Mutating a helical minibinder against ArsD

Target, the arsenical resistance operon repressor ArsD from a Bacteroidota bacterium: MKLELFEPSLCCDSGVCGPEPDKVLIDLQNTIQLLKKAGVETKRYAINQAPLVFVQNVVVRDFIKANGPGKLPLAVLDNKIIKTGDYPTVDELKALIPELNE

Starting binder, 78 residues: GIEEFIEFFRELKEYVIENPDDSVIDAAELIADEIAISAIAEYRRRKNNKRARRDIRKIIRRVIEFKDLLLDLRARRR

Predicted starting complex, target first:
Amino acid sequence: MKLELFEPSLCCDSGVCGPEPDKVLIDLQNTIQLLKKAGVETKRYAINQAPLVFVQNVVVRDFIKANGPGKLPLAVLDNKIIKTGDYPTVDELKALIPELNE
Amino acid sequence: GIEEFIEFFRELKEYVIENPDDSVIDAAELIADEIAISAIAEYRRRKNNKRARRDIRKIIRRVIEFKDLLLDLRARRR
């Protein structure tokens, strides 16, 4: 089982811009730690660091063409889009990944 | 870093040359535009860092060259 996060360009030193950059980063790190403990492989791709994967993956490429990169981040679980425009919450992932509840 | 960006961008360029259909070219152009927008914003934030600005200018130049390639690939398909 593999979760892939296709993320927008980094726009400041913290990697997130806006009124709560540290909270988003902390929530994401906590989510990644939970996934790691459950044995879920997690990959993160920023569009300005790994652009090739955004074009090679047909699901992601079609999303970018239809919606533009301004609608990132895109969360893909086993090649299926599970969330767009924001990161999935721990509760949303627990609903999709039974192993997170153990 | 700038070296990792150059390698990934070179691979993107090769992929588009080998797979020049409309879906690939259209998505690649949107991605390149986003990279340029982000690079320009980062350039403005880095006004006291000559090395960072030099690296960012290299990114912008490669985006410009890449968009010229996409235009050429579109013209070949007509």

The site centers on a helical stretch of ArsD that includes P51, L52, F54, V55, R61, I64 and K65, flanked by I47, N48 and P69. The binder's first helix lies against the region around target L52, while its second runs from target R61 and K65 past I47 toward C11. All structures and effects on binding described here are computed, not measured. Each design is compared with the baseline, the best design so far, and every mutation is in the binder.

Design 1. E34V replaces a second-helix glutamate that rests against target I47 and P69. Predicted binding is much weaker. Valine touches the same residues, so the contacts do not explain the loss. The glutamate's charge or its greater ease in a helix may matter.

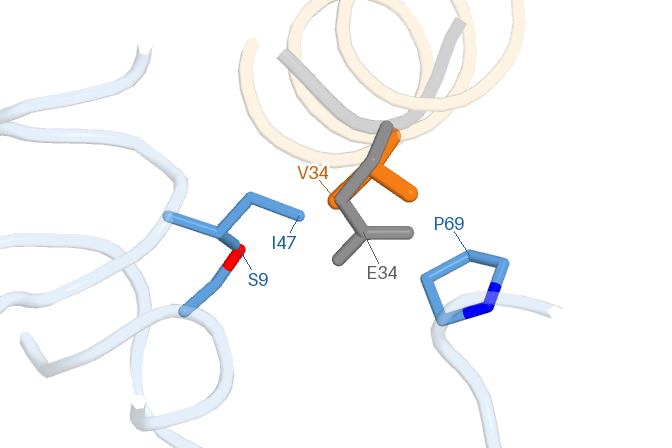
E34V near target S9, I47 and P69, with the old side chain in gray, the new one in orange and target residues in blue. Only one of the repeated predictions is pictured each time, with dashes for its possible hydrogen bonds; the text counts only contacts that most of the models share.

Design 2. E11D shortens a first-helix glutamate that only grazes target L52. Predicted binding is essentially unchanged, and the baseline stays. Aspartate keeps both the charge and the faint contact, as suits a position at the rim of the interface.

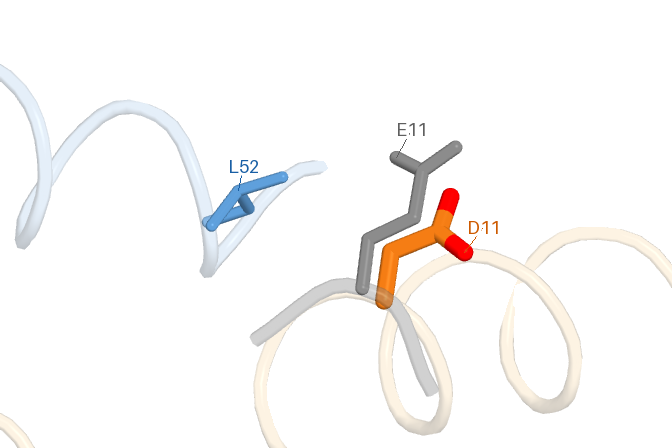
E11D beside target L52.

Design 3. L12W + L30Q changes a leucine lying on target P51, L52 and V55, and another on target I64. The design is predicted to bind worse. W12 keeps the leucine's partners, while Q30 hydrogen-bonds to the backbone of target I64 and K65 and meets P69. Binder A27 gains target I64, and binder V24 loses target V55. Either crowding by tryptophan or the loss of a nonpolar leucine could be responsible.

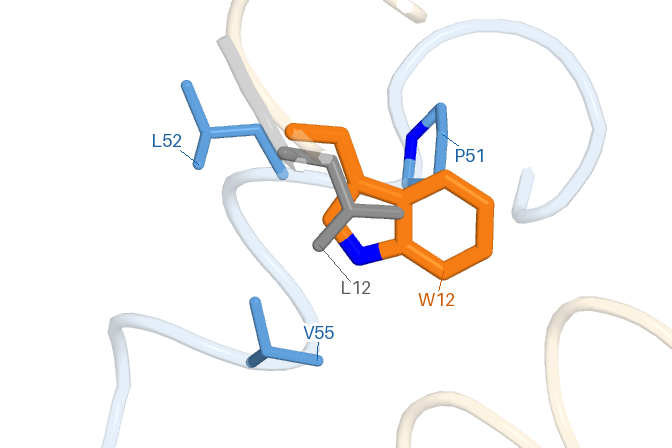
L12W against target P51, L52 and V55.

Design 4. S23W + I35S alters a serine that hydrogen-bonds to target R61 and an isoleucine that sits on target N48 and P51. Predicted binding is far weaker, and the binder has no reliable placement. The pair adds bulk in one place and removes nonpolar surface in another, and the effects cannot be separated.

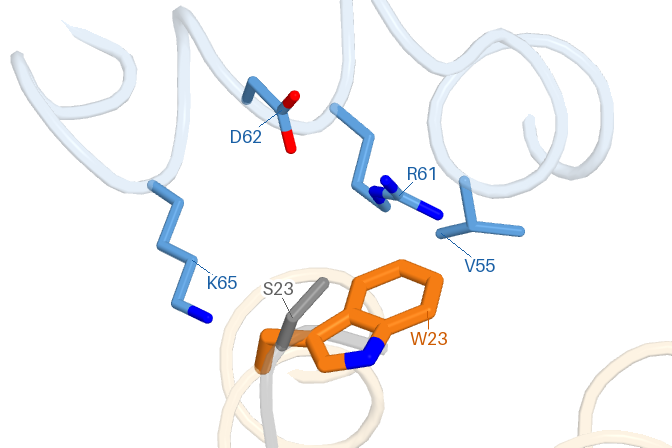
S23W near target V55, R61, D62 and K65.

Design 5. Y15L + I35Y replaces the tyrosine covering target L52, V55 and Q56, along with the isoleucine on target N48 and P51. This design is predicted to bind much worse, with no dependable bound structure. Leucine may cover too little at position 15, tyrosine may be too large at 35, or both.

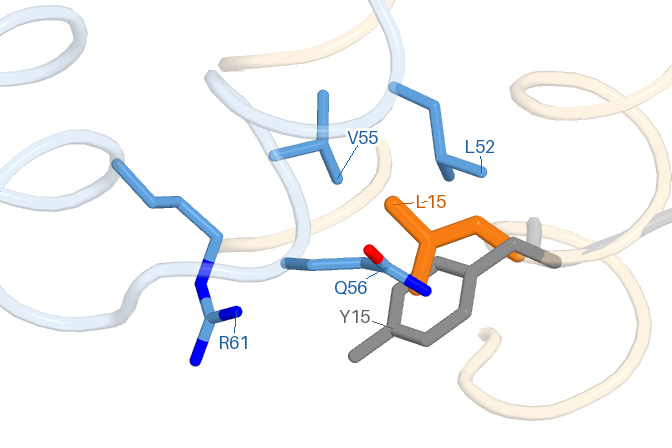
Y15L, with the variant laid onto the earlier design's pose, near target L52, V55, Q56 and R61.

Design 6. F8W enlarges a first-helix ring that touches target A50. Predicted binding stays about level, so the mutation is not kept. Tryptophan spreads across target Q49, A50, L52 and V53, but the wider contact brings no evident benefit.

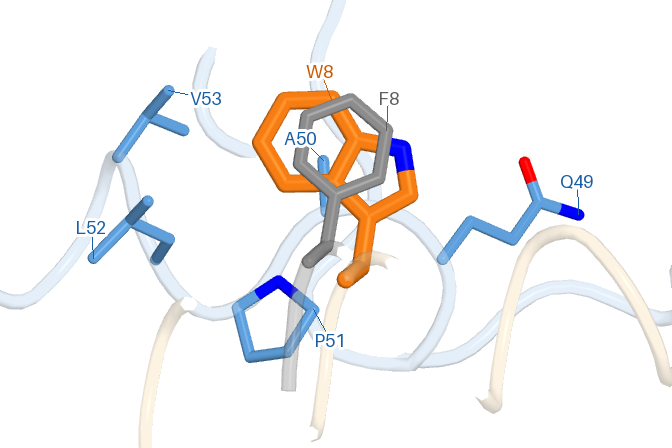
F8W among target Q49, A50, P51, L52 and V53.

Design 7. Y15V changes only the tyrosine that lies over target L52, V55 and Q56. Predicted binding is much weaker, and the complex cannot be modelled with confidence. The broad ring probably shields the target's exposed leucine and valine in a way that a short side chain cannot. Loss of this ring could also account for design 5.

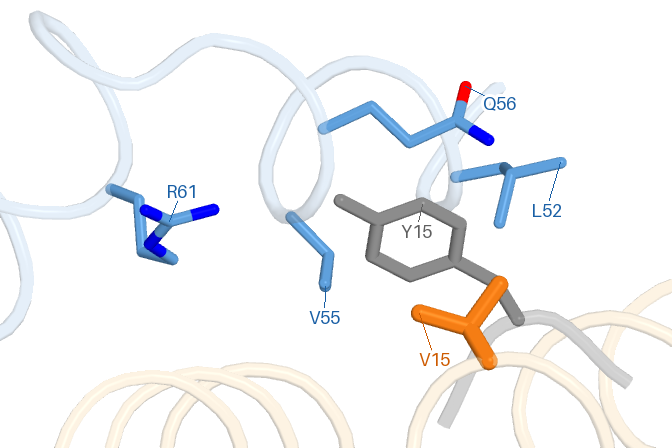
Y15V near target L52, V55, Q56 and R61.

Design 8. R45L replaces a second-helix arginine that reaches target C11. The design is predicted to bind about as well as the baseline and is set aside. Leucine makes no lasting contact with ArsD, while binder S38 gains a hydrogen bond to target S9. The arginine's contact appears dispensable.

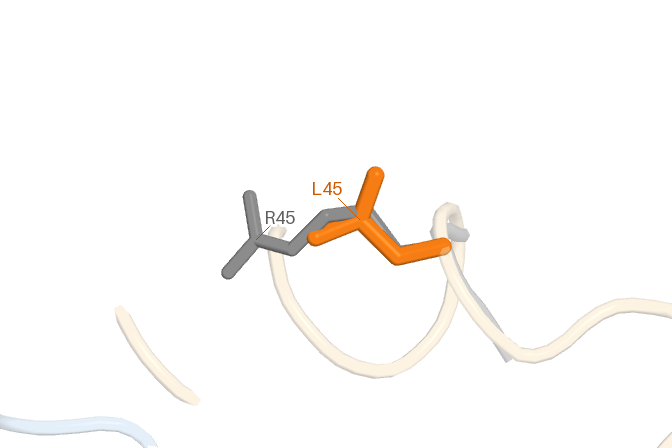
R45L, with the old binder laid onto the new pose and no target residue close enough to be drawn.

Design 9. S23D + V24I changes the serine bonded to target R61 and the neighboring valine, which contacts target V55 and R61. The design is predicted to bind better, and both mutations enter the baseline. D23 lies against target K65 in place of the bond to R61, I24 keeps the valine's partners, and binder S38 hydrogen-bonds to target S9. A negative charge plausibly suits this basic patch, and isoleucine may fill its space more fully, but neither mutation is tested alone.

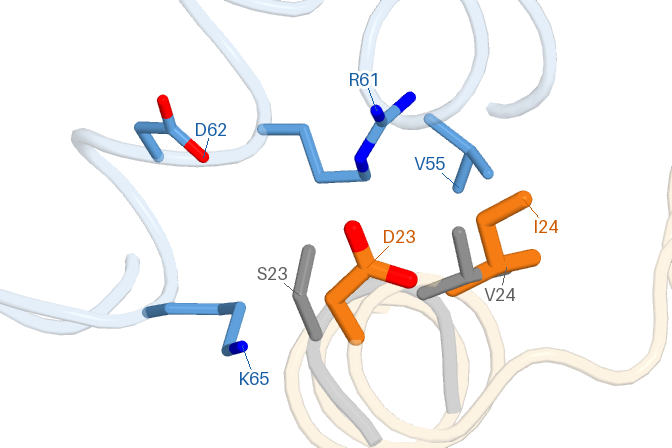
S23D and V24I near target V55, R61, D62 and K65.

Design 10. E11T + E34I replaces the glutamate at the edge of target L52 and the one on target I47 and P69. Predicted binding is far weaker, and no trustworthy arrangement of the complex emerges. Design 1 makes position 34 the likelier cause, although this pair cannot establish that.

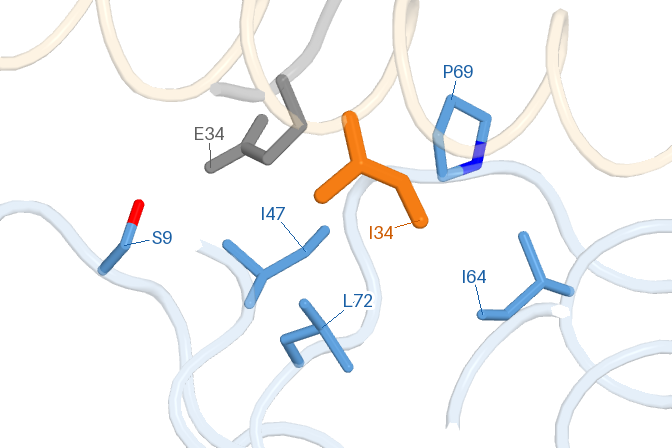
E34I near target S9, I47, I64, P69 and L72.

Design 11. E11L + I31V alters the glutamate that brushes target L52 and a second-helix isoleucine, which in this baseline contacts target I47 and F54. There is little change in predicted binding, and neither mutation is retained. L11 remains marginal, while V31 meets target I47, P51 and V55. Binder F8 and L30 gain contacts as L12, D23 and I24 lose some, suggesting that the interface resettles around the smaller side chain.

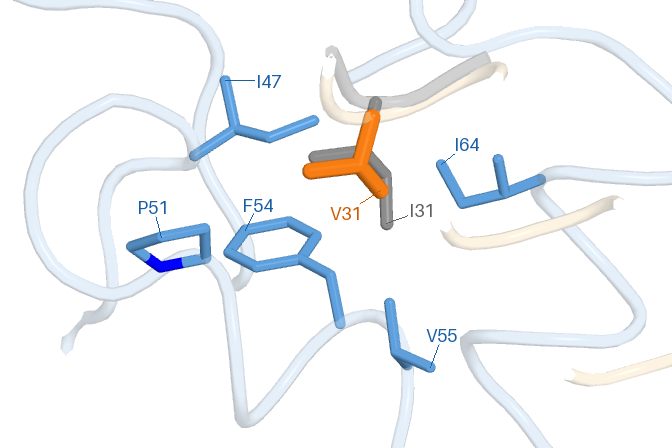
I31V among target I47, P51, F54, V55 and I64.

Design 12. A28Y puts a large ring in place of a second-helix alanine that only just reaches target V55. The design is predicted to bind much worse, and its position on ArsD becomes uncertain. There is probably no room for tyrosine here. A faint contact does not necessarily mean that there is space to fill.

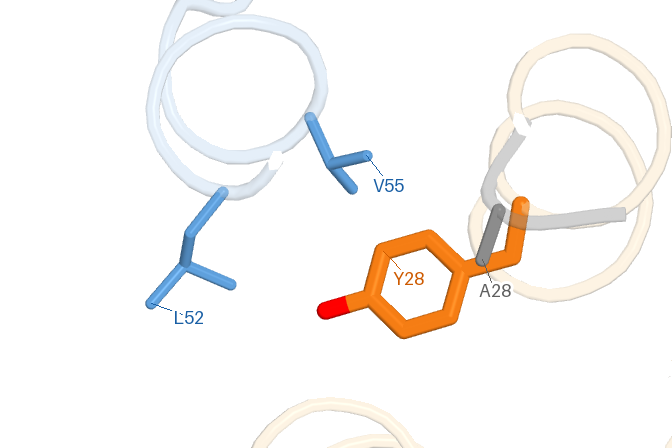
A28Y beside target L52 and V55.

Design 13. E11I + I35F changes the rim glutamate near target L52 and the isoleucine now resting on target I47 and N48. Predicted binding is much weaker. I11 makes firmer contact with target L52, F35 retains only target N48, and the binder shifts. Binder F8, L30 and I31 gain contacts, but L12 loses target P51 and L52, and I24 loses target V55. The ring at 35 may pry the binder off its nonpolar seat, though E11I could contribute.

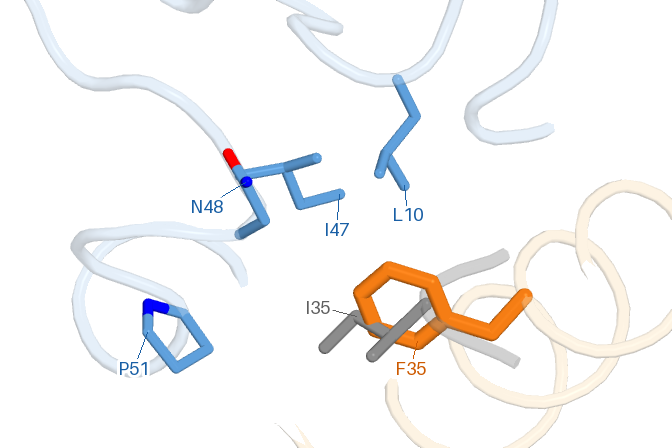
I35F near target L10, I47, N48 and P51.

Design 14. F8T + I35V shrinks the phenylalanine, which in this baseline touches target Q49, and the isoleucine on target I47 and N48. Predicted binding is about the same, leaving the baseline in place. T8 meets target A50 and P51, V35 keeps target N48, and binder F9 gains target P51. Position 8 apparently needs no ring, and a slightly smaller nonpolar residue seems acceptable at 35.

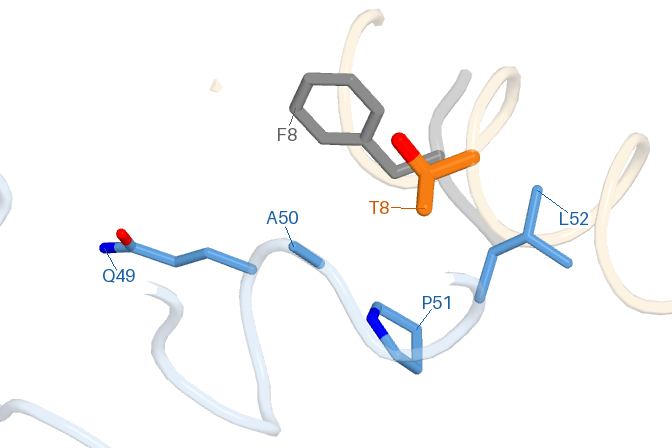
F8T near target Q49, A50, P51 and L52.

Design 15. E34I alone replaces the glutamate on target I47 and P69. The design is predicted to bind far worse. Isoleucine keeps these partners, but other contacts disappear: binder D23 with target K65, binder L30 with target I64, and the hydrogen bond from binder S38 to target S9. A branched, nonpolar residue at 34 seems to unsettle the second helix, which could be enough to explain design 10.

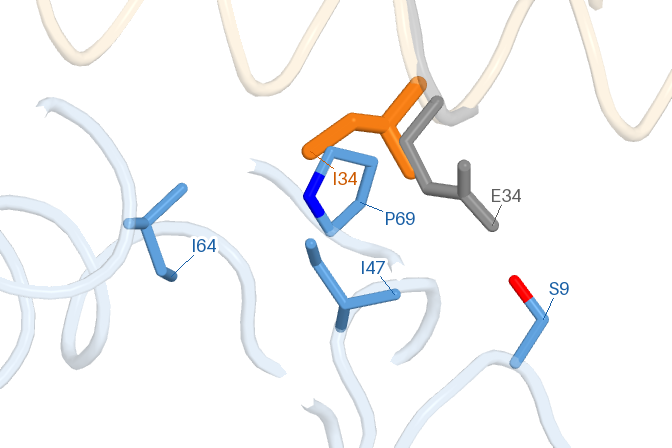
E34I near target S9, I47, I64 and P69.

Design 16. F8N exchanges the ring against target Q49 for a small amide. Predicted binding is stronger, and this design becomes the baseline. Asparagine hydrogen-bonds to the backbone of target Q49. Since neither tryptophan nor threonine (paired with I35V) brought a gain, the benefit probably comes from this well-placed bond rather than from size or polarity alone.

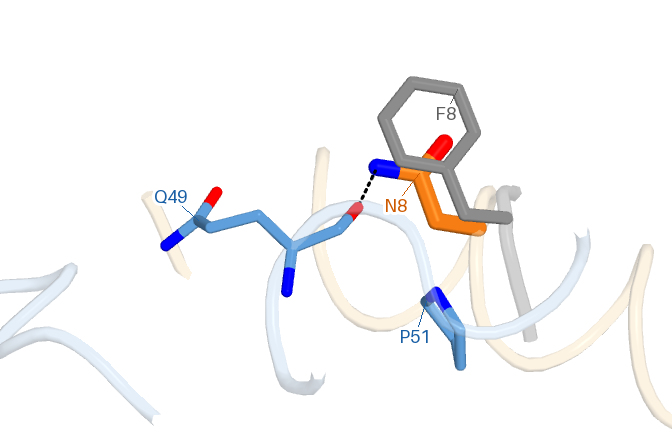
F8N beside target Q49 and P51.

Design 17. E34V, now in the baseline carrying N8, again replaces the glutamate on target I47 and P69. The design is predicted to bind worse, though by less than in design 1. Valine keeps P69 and loses I47. Because earlier replacements kept I47 and still fared badly, the common cause is more likely the loss of glutamate's polar end or the introduction of branching close to the helix backbone.

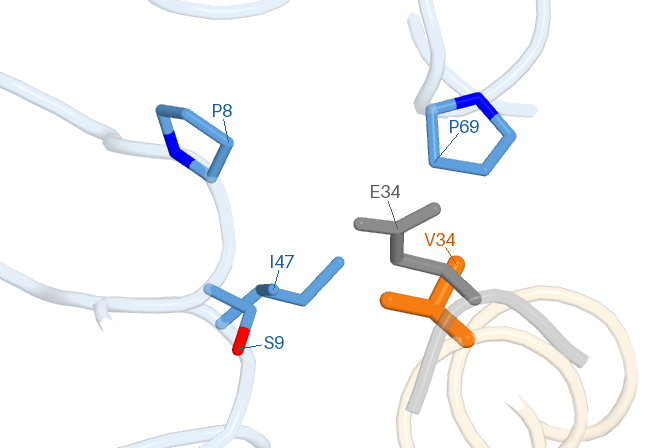
E34V near target P8, S9, I47 and P69.

The best design overall is design 16, which carries F8N + S23D + V24I. It is predicted to bind better than the starting binder, and its interface is modelled with confidence.

Final sequence: GIEEFIENFRELKEYVIENPDDDIIDAAELIADEIAISAIAEYRRRKNNKRARRDIRKIIRRVIEFKDLLLDLRARRR

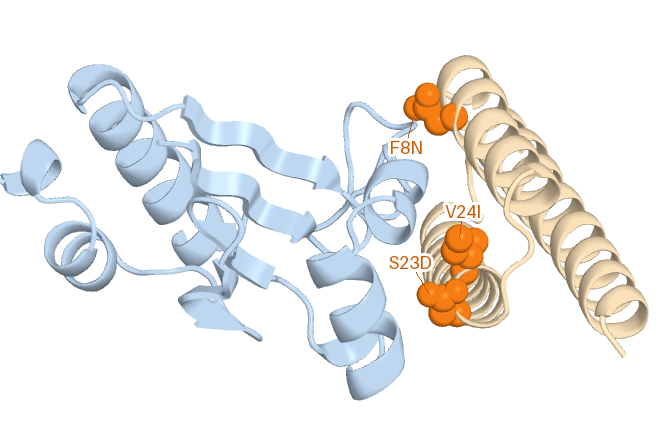
The final complex, with the target in pale blue, the binder in pale orange and the side chains that differ from the start as orange spheres.

The predictions favor a binder that covers the nonpolar face of ArsD with closely fitted side chains and meets its edges with polar ones. On the first helix, they favor leucine at 12 and the tyrosine ring at 15 over the target's P51, L52, V55 and Q56, with asparagine at 8 bonding to the backbone of target Q49. On the second, the best model places binder I24 on target V55 and R61, binder L30 on target I64, binder I31 on target I47 and F54, and binder I35 on target N48. Valine appears tolerable at 31 and 35. Binder D23 and D26 lie against target K65, glutamate is preferred at 34, and binder R46 adds a hydrogen bond to target S14.

Positions 11 and 45 each accept some change with little predicted effect. The clearest things to avoid are valine at 15, tyrosine at 28, and valine or isoleucine at 34. Large rings at 12, 23 and 35 are also suspect, although each is seen only alongside another mutation.